The target was a DUF4160 domain-containing protein from Treponema.

Target sequence: MKLPKYYDFKVCGYYLYFTAKCIIEAFHVHASDSKLTEEGAAKFFVKENGGTEIQKKGVLSQKELKIIQKFIKENYKEMYKKWSALSDSGFFTGK

Starting nanobody, numbered sequentially along the chain: EVQLVESGGGLVQAGGSLRLSCVASGITSSDSIMAWYRQPPGNERDWVATIFEGITDYADSVKGRFTVSRDNAKNTLYLQMNSLEPEDTATYYCWDSSRKIWGQGTLVTVSS

Here is the predicted structure of the unmutated complex.
């Protein structure tokens, strides 16, 4: 499996990654454990200010989603550097 | 330089309790994400518990037995471990998301 992870560690028990299938979309983050399918993963689009829009909750609880959104808010510039190595798409600009 | 120092590990009988502490030197924030991980002998480091602004979350294997808490005035993260089982034997590490740093670890051994 060649999933590009943002970090080697889990946040709240989940890896944060993106997939090659999604690199034409705006900057996003999937959250999944090592066994979750795309169906069970959460997905967040990331705005220019580091705020996130949750596209899919997957199997994550509200408290887990809140924790991951905070993590992304603190780290999105570093994550964007990793994202931009594989994608020309920028930050999410939707509502 | 060490910024997170765990303590409180030791040898305990199954069914017993331990309280781990993680003292952060320097700057901490009440809104930072902090967590406990553990590494059992010969295994990878596994997530145990997370705390963020009073919100807590736990791995299924420790729910109901472990409680994470935080004292921001003392820059200290705690893990109260009750009803310990031999499978809880591991080196326990604390982690600070804002710094992406780990402590040095404290060993917990649970004997049957």
């Amino acid at each position: 499996m060649k999933l590009p992870k943002y970090y080697d560690f889990k946040v709240c028990g989940y890896y944060l990654y993106f997939t090659a299938k999604c690199i034409i979309e705006a900057f996003h983050v999937h959250a999944s454990d090592s066994k979750l399918t795309e169906e069970g993963a959460a997905k967040f689009f990331v705005k220019e200010n580091g705020g996130t829009e949750i596209q899919k909750k997957g199997v994550l609880s509200q408290k887990e989603l809140k924790i991951i959104q905070k993590f992304i808010k603190e780290n999105y510039k570093e994550m964007y550097k990793k994202w931009s190595a594989l994608s020309d798409s920028g930050f999410f600009t939707g509502k | 330089e060490v910024q997170l120092v765990e303590s409180g590990g030791g040898l305990v009988q199954a069914g017993g309790s331990l309280r781990l502490s993680c003292v952060a030197s320097g700057i901490t924030s009440s809104d930072s994400i902090m967590a406990w991980y553990r590494q059992p002998p010969g295994n990878e480091r596994d997530w145990v518990a997370t705390i963020f602004e009073g919100i807590t979350d736990y791995a299924d294997s420790v729910k109901g037995r472990f409680t994470v808490s935080r004292d921001n005035a003392k820059n200290t993260l705690y893990l109260q471990m009750n009803s310990l089982e031999p499978e809880d034997t591991a080196t326990y590490y604390c982690w600070d998301s804002s710094r992406k740093i780990w402590g040095q670890g404290t060993l917990v051994t649970v004997s049957s």

All structures and effects on binding described here were computed from models of the complex, not measured.

## Mutant 1: Phe52Glu, Glu53Trp

In the binder's CDR2, Phe52 lay against target Lys70, while Glu53 had no steady partner. The double mutant was predicted to bind more weakly than its parent, the starting design. It could not be placed reliably on the target. Loss of a hydrophobic cover for the lysine's aliphatic stem may have contributed, although the added tryptophan could also have been responsible.

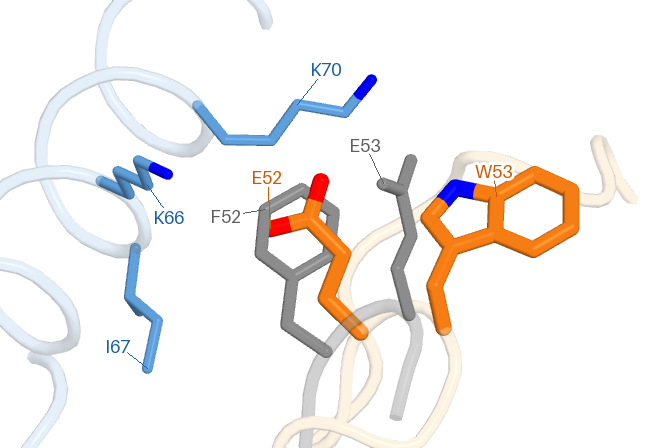
Phe52Glu and Glu53Trp near target Lys66, Ile67 and Lys70, with old side chains in gray, new ones in orange and target residues in blue. Only one of the repeated predictions is pictured each time, with dashes for its possible hydrogen bonds; only those that persist from model to model count as bonds in the text.

## Mutant 2: Thr50Ile, Lys100Tyr

Thr50 in CDR2 grazed target Cys12 and Ile67. Lys100 in CDR3 formed a hydrogen bond with target Asn75 and a salt bridge with Glu78. Predicted binding was essentially unchanged, and the parent was kept. Ile50 sat more fully against Cys12 and Ile67, and Tyr100 met target Tyr7, Phe9 and Glu78. Binder Tyr37 and Trp102 gained packing with target Lys10 and Phe9, respectively, while binder Asp57 left Cys12. The added packing may only have offset the lost interactions.

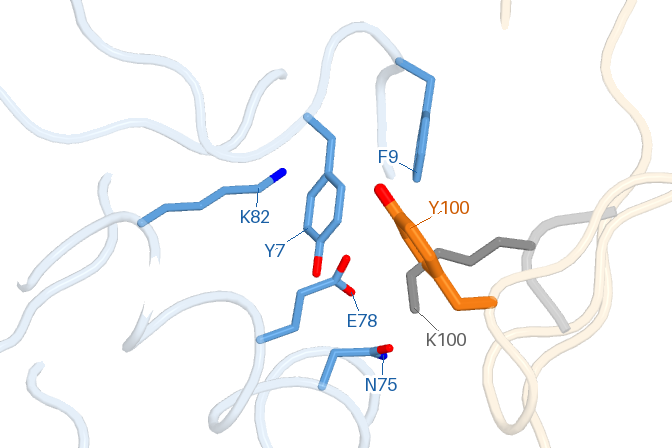
Lys100Tyr with target Tyr7, Phe9, Asn75, Glu78 and Lys82.

## Mutant 3: Asp57His

Asp57 in CDR2 touched target Cys12 and Lys63 and formed a salt bridge with the latter, but also lay near the like charge of Glu64. With histidine here, the nanobody was expected to be a weaker binder. No dependable binding mode emerged. The substitution removed the unfavorable charge pairing, but the ring may have been too bulky for the site.

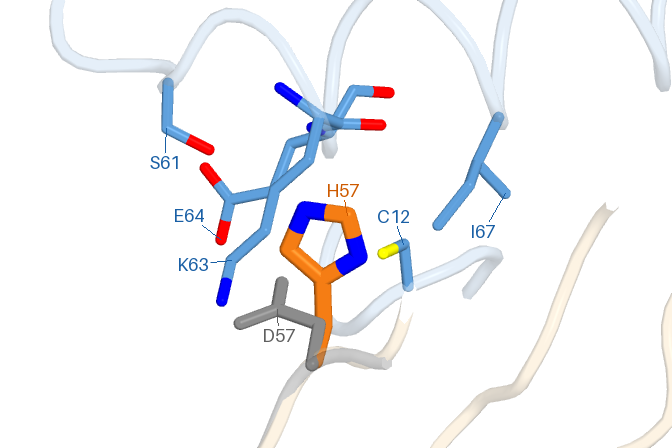
Asp57His, laid onto the parent's pose, near target Cys12, Lys63, Glu64 and Ile67.

## Mutant 4: Ile55Tyr

Ile55 in CDR2 rested on Lys63 and Ile67 in a target helix. The mutant was predicted to bind more weakly, and its position on the target was uncertain. A long aromatic side chain plausibly fitted this surface less well than a compact aliphatic one.

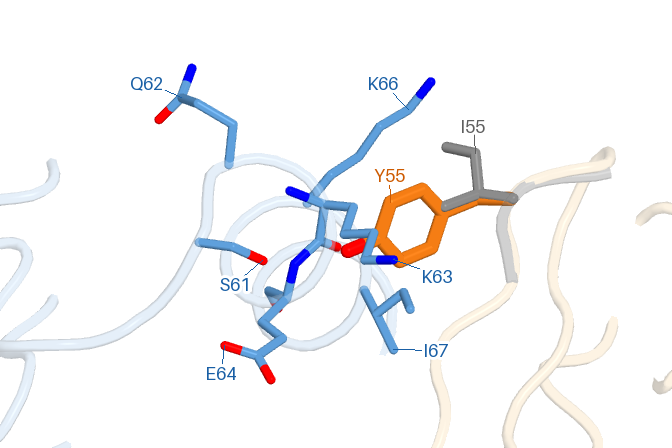
Ile55Tyr, laid onto the parent's pose, near target Lys63, Glu64, Lys66 and Ile67.

## Mutant 5: Phe52Ile, Lys100Leu

These substitutions replaced the CDR2 ring lying against target Lys70 and the CDR3 lysine bonded to target Asn75 and Glu78. The mutant was predicted to bind more tightly and became the parent. Ile52 kept the Lys70 contact, and Leu100 nestled against target Tyr7, Phe71 and Asn75. Binder Trp102 gained target Phe9, while binder Asp57 lost Cys12. Leucine may have suited this aromatic patch better than a charged residue, though neither substitution was tested alone.

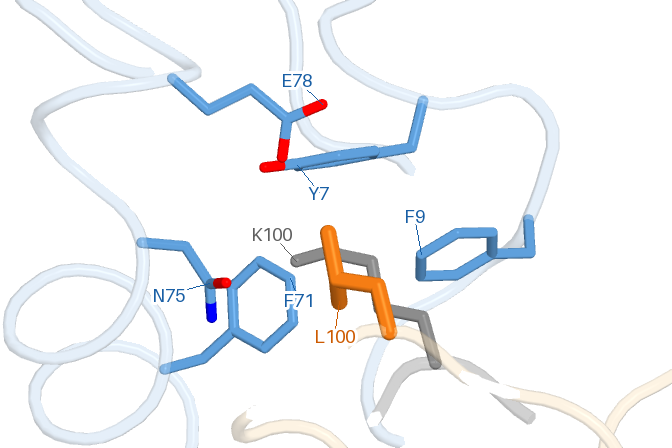
Lys100Leu with target Tyr7, Phe9, Phe71, Asn75 and Glu78.

## Mutant 6: Asp57Asn, Trp95Lys

Binder Asp57 was paired with target Lys63, close to Glu64, and Trp95 in CDR3 lay against target Phe9 and Phe71. The result was expected to be a much weaker binder. Modelling gave no reliable complex. Replacing a large ring with a charge beside two phenylalanines was a likely cost, but could not be separated from the loss of the salt bridge.

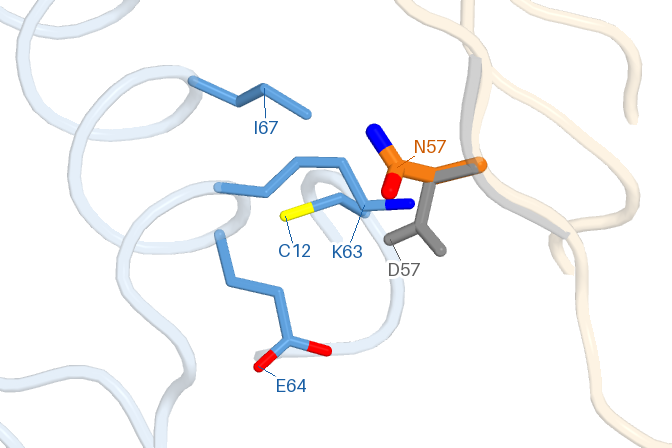
Asp57Asn, laid onto the parent's pose, near target Cys12, Lys63, Glu64 and Ile67.

## Mutant 7: Asp57Glu, Leu100Gly

Binder Asp57 bridged to target Lys63, and Leu100 contacted target Tyr7, Phe71 and Asn75. Predicted binding was far weaker than the parent's, and the mutant had no well-defined placement. Glycine left no side chain to cover the aromatic patch, while glutamate retained a negative charge near target Glu64 on a longer arm. Either could have contributed.

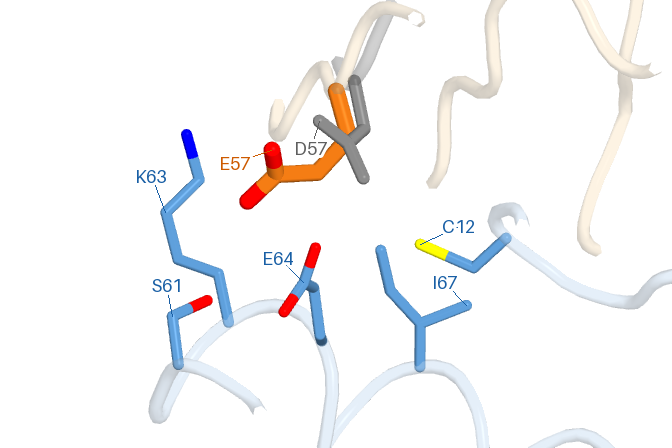
Asp57Glu with target Cys12, Lys63, Glu64 and Ile67.

## Mutant 8: Thr50Val, Ser97Glu

Thr50 in CDR2 now leaned on target Ile67. Ser97 in CDR3 touched target Phe71 and formed a hydrogen bond with Glu74. This mutant was predicted to bind much more weakly, and no trustworthy pose was found. Valine is close to threonine in shape, so repulsion between the new glutamate and Glu74 seemed the likelier cause, although it was not isolated.

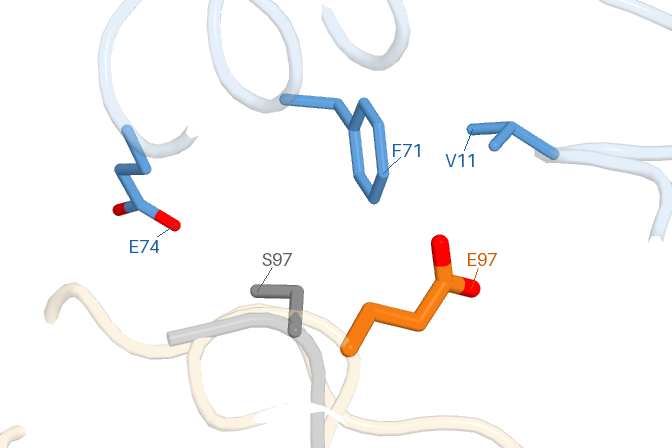
Ser97Glu with target Val11, Phe71 and Glu74.

## Mutant 9: Ser97Gln, Ser98Leu

In CDR3, Ser97 contacted target Phe71 and Glu74, whereas Ser98 only brushed Glu74. The mutant was expected to bind about as well as the parent, which was retained.

The pose shifted. Gln97 formed hydrogen bonds with target Tyr7, Asn75 and Glu78 and lay against Tyr7, Phe9 and Phe71, while Leu98 remained peripheral. Binder Ile33 moved from target Lys70 to Phe9, binder Tyr37 traded its hydrogen bond to the target Lys10 backbone for one to Asp8, and binder Asp46 lost its salt bridge with Lys10. Gains and losses apparently balanced.

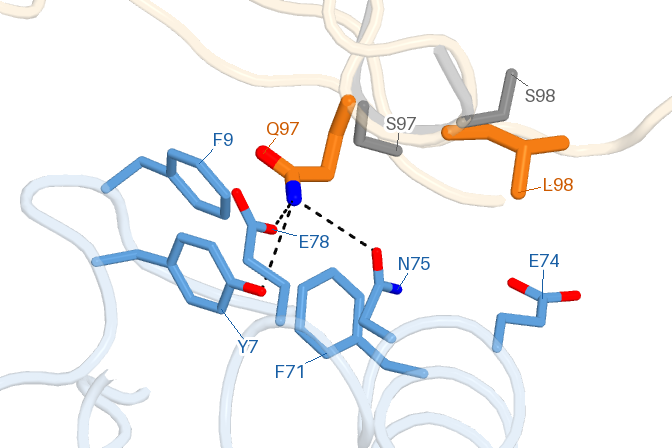
Ser97Gln and Ser98Leu, with the parent laid onto the new pose, near target Tyr7, Phe9, Phe71, Glu74, Asn75 and Glu78.

## Mutant 10: Asp31Trp, Ser32Arg

Both CDR1 residues lay at the rim, Asp31 skimming target Lys70 and Glu74, and Ser32 skimming Glu74. The pair was expected to make a far weaker binder. The model did not settle on a credible complex. Such light contacts explained little, although two large side chains might have crowded the rim or altered the loop.

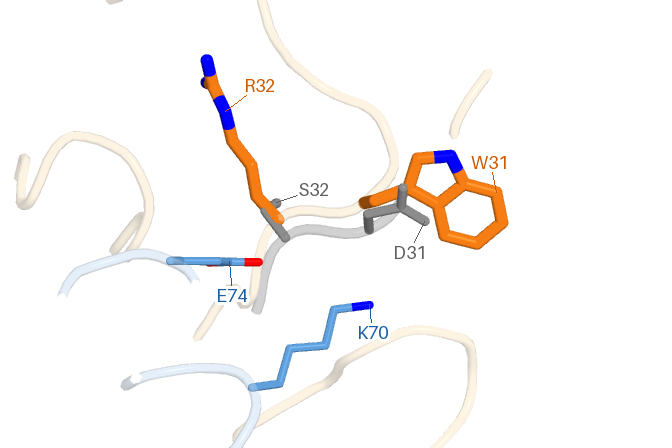
Asp31Trp and Ser32Arg with target Lys70 and Glu74.

## Mutant 11: Ser32Ile, Asp57Trp

Binder Ser32 made only glancing contact with target Glu74, and Asp57 sat between the opposite charges of target Lys63 and Glu64. The mutant was predicted to bind more weakly. Ile32 remained marginal, while Trp57 spread over target Cys12, Lys63, Glu64 and Ile67 and formed a hydrogen bond with Glu64. The extra contacts may not have compensated for two lost salt bridges, that of Asp57 and that between binder Asp46 and target Lys10.

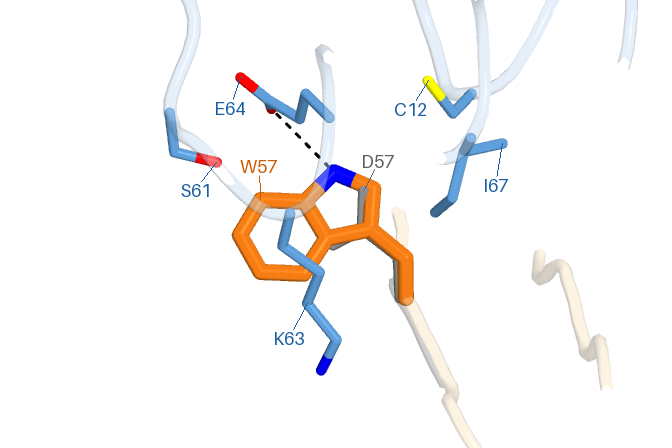
Asp57Trp with target Cys12, Lys63, Glu64 and Ile67.

## Mutant 12: Asp57Ser

This substitution alone removed the CDR2 carboxylate that paired with target Lys63 beside Glu64. The mutant was expected to be a stronger binder and replaced the parent. Ser57 only lightly touched target Glu64 and Ile67, showing that the salt bridge was dispensable in the model. Serine probably relieved the charge repulsion without the bulk of histidine or tryptophan.

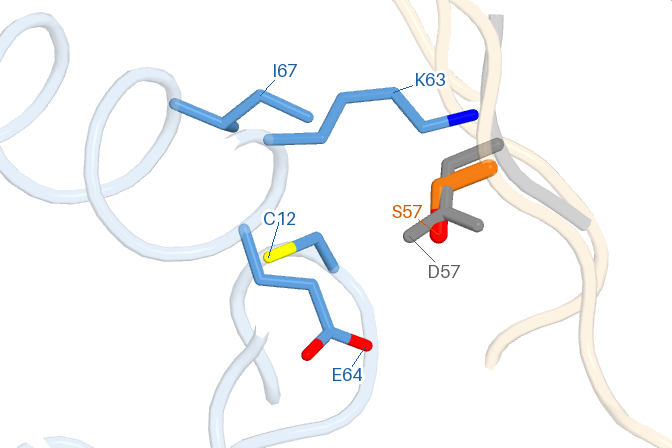
Asp57Ser with target Cys12, Lys63, Glu64 and Ile67.

## Mutant 13: Ile33Thr

Ile33 in CDR1 was seated against target Lys70 and Phe71. Threonine here was predicted to weaken binding greatly, and the binding mode became uncertain. Both residues are β-branched, so the loss probably reflected a smaller, more polar side chain facing the phenyl ring and the lysine stem.

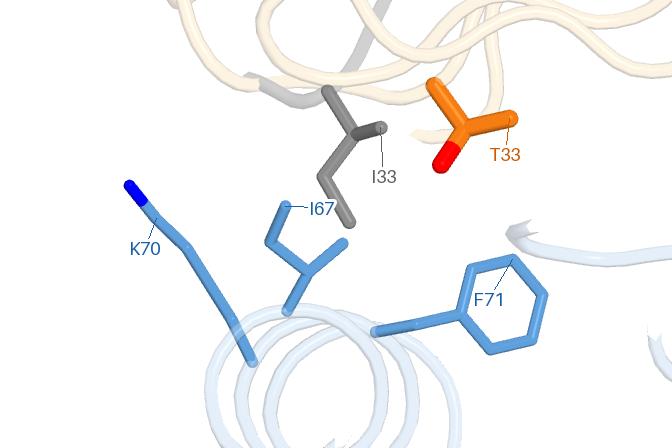
Ile33Thr with target Ile67, Lys70 and Phe71.

## Mutant 14: Asp31Asn, Ile33Thr

In the current parent, binder Asp31 formed a salt bridge with target Lys70, next to the contacts of Ile33 with Lys70 and Phe71. The double mutant was expected to be a much weaker binder and could not be positioned with confidence. Because Ile33Thr alone had produced a large predicted loss, the cost of neutralizing Asp31 remained unknown.

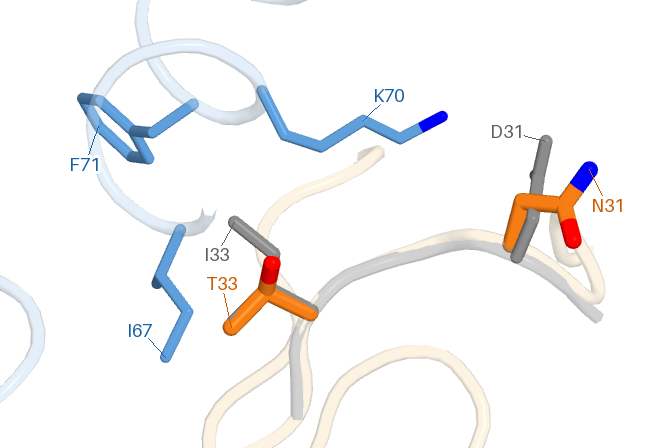
Ile33Thr and Asp31Asn, laid onto the parent's pose, near target Ile67, Lys70 and Phe71.

## Mutant 15: Ile52Phe, Glu53Leu

In CDR2, Ile52 lay along target Lys70, and Glu53 had no persistent target contact. The mutant was predicted to bind far more weakly.

The nanobody shifted, placing Phe52 against target Ile67 and Phe71 and Leu53 against Lys70. As in mutant 9, binder Ile33 moved from target Lys70 to Phe9, binder Tyr37 switched from target Lys10 to Asp8, and binder Asp46 lost its salt bridge. Here the new contacts apparently failed to compensate. Phenylalanine had contacted Lys70 in the starting design, so Leu53 may have driven the shift.

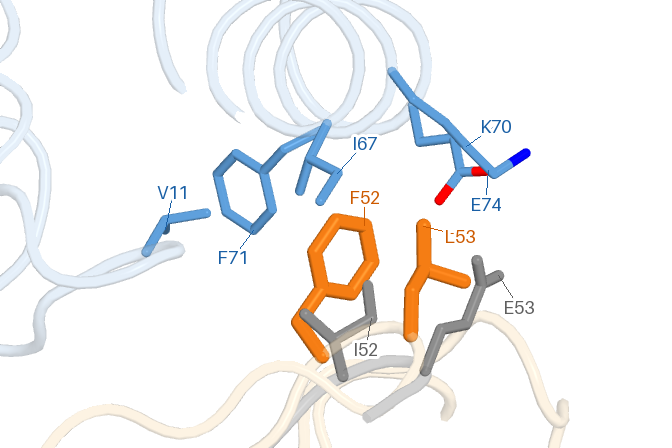
Ile52Phe and Glu53Leu, with the parent laid onto the new pose, near target Ile67, Lys70, Phe71 and Glu74.

## Mutant 16: Thr56Pro

The backbone of Thr56 in CDR2 formed a hydrogen bond with target Lys63. The proline mutant was expected to be a far weaker binder, and its docking was unresolved. Proline lacks an amide hydrogen and restricts the backbone, so it may have disrupted this bond or the shape of the loop.

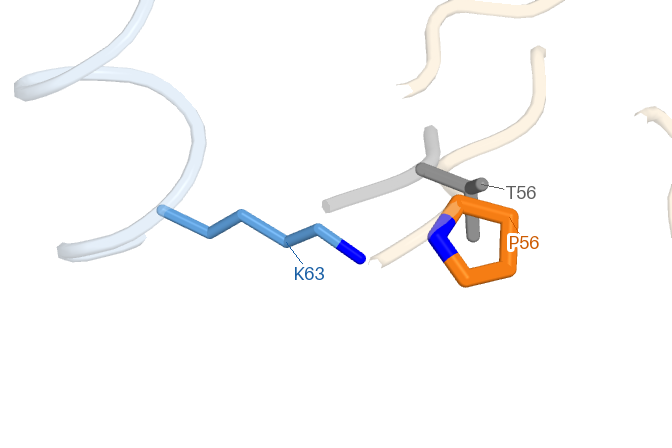
Thr56Pro with target Lys63.

## Mutant 17: Ile52Tyr, Ile55Val

Binder Ile52 and Ile55 rested on target Lys70 and Lys63, respectively. Tighter binding was predicted for this mutant, which became the parent. Tyr52 extended across target Lys66, Ile67 and Lys70, and the smaller Val55 preserved the Lys63 contact. A broad ring with a polar tip plausibly suited a surface of lysine stems and charged ends, but the two contributions were not separated.

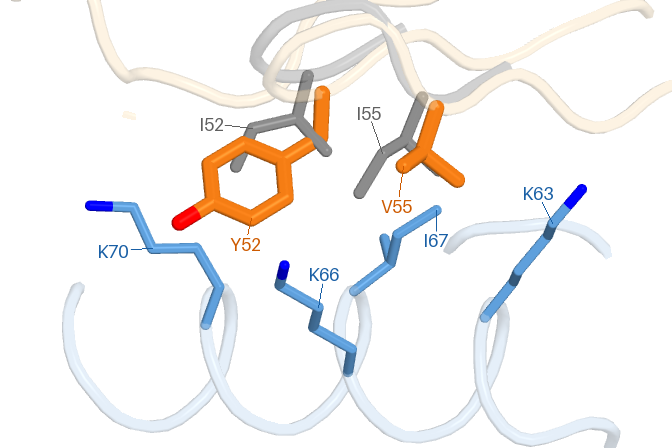
Ile52Tyr and Ile55Val with target Lys63, Lys66, Ile67 and Lys70.

## Mutant 18: Ser97Val

Ser97 in CDR3 touched target Phe71 and formed hydrogen bonds with Glu74 and, through its backbone, Asn75. With valine, the nanobody was predicted to bind much more weakly, and no convincing complex was obtained. Valine cannot donate a side-chain hydrogen bond, as serine and the tolerated glutamine can, and its branching may also have crowded the site.

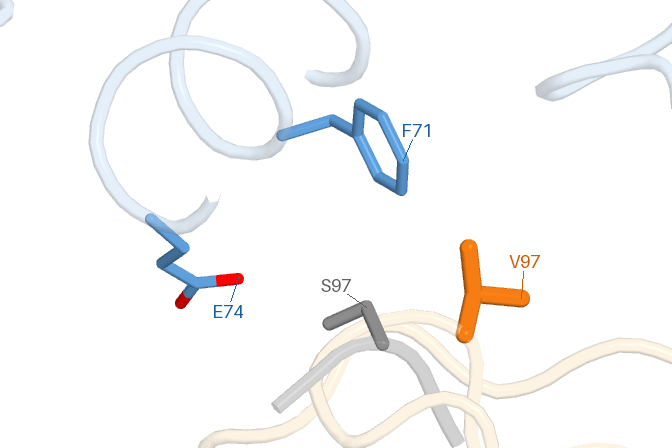
Ser97Val with target Phe71 and Glu74.

## Final design

Mutant 17 was the best design overall, carrying Phe52Tyr, Ile55Val, Asp57Ser and Lys100Leu relative to the start. It was expected to be a much stronger binder than the starting nanobody, although confidence in its modelled interface was only moderate.

Final sequence: EVQLVESGGGLVQAGGSLRLSCVASGITSSDSIMAWYRQPPGNERDWVATIYEGVTSYADSVKGRFTVSRDNAKNTLYLQMNSLEPEDTATYYCWDSSRLIWGQGTLVTVSS

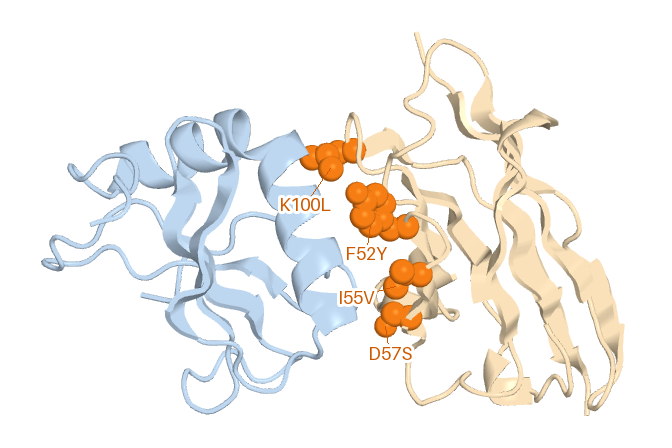
The final complex, with the target in pale blue, the binder in pale orange and side chains that differ from the start as orange spheres.

The predictions favored hydrophobic cover for the target's Tyr7, Phe9 and Phe71, supplied by binder Trp95, Leu100 and Trp102. Along the target helix from Lys63 to Phe71, they favored a nonpolar Ile33 and the pairing of an aromatic Tyr52 with a compact Val55. A small, neutral residue was preferred at binder position 57, near target Glu64, and an uncharged hydrogen-bond donor at 97, near target Glu74. In the framework, Tyr37 and Asp46 engaged target Lys10 and Trp47 covered Cys12 and Gly13, though none was varied. Binder Asp31 retained its salt bridge with target Lys70.

The predictions disfavored threonine at binder position 33, tyrosine at 55, proline at 56, large rings at 57 and valine at 97. On the less certain evidence of double mutants, they also argued against bulky residues at 31, 32 and 53, lysine at 95, glutamate at 97 and glycine at 100.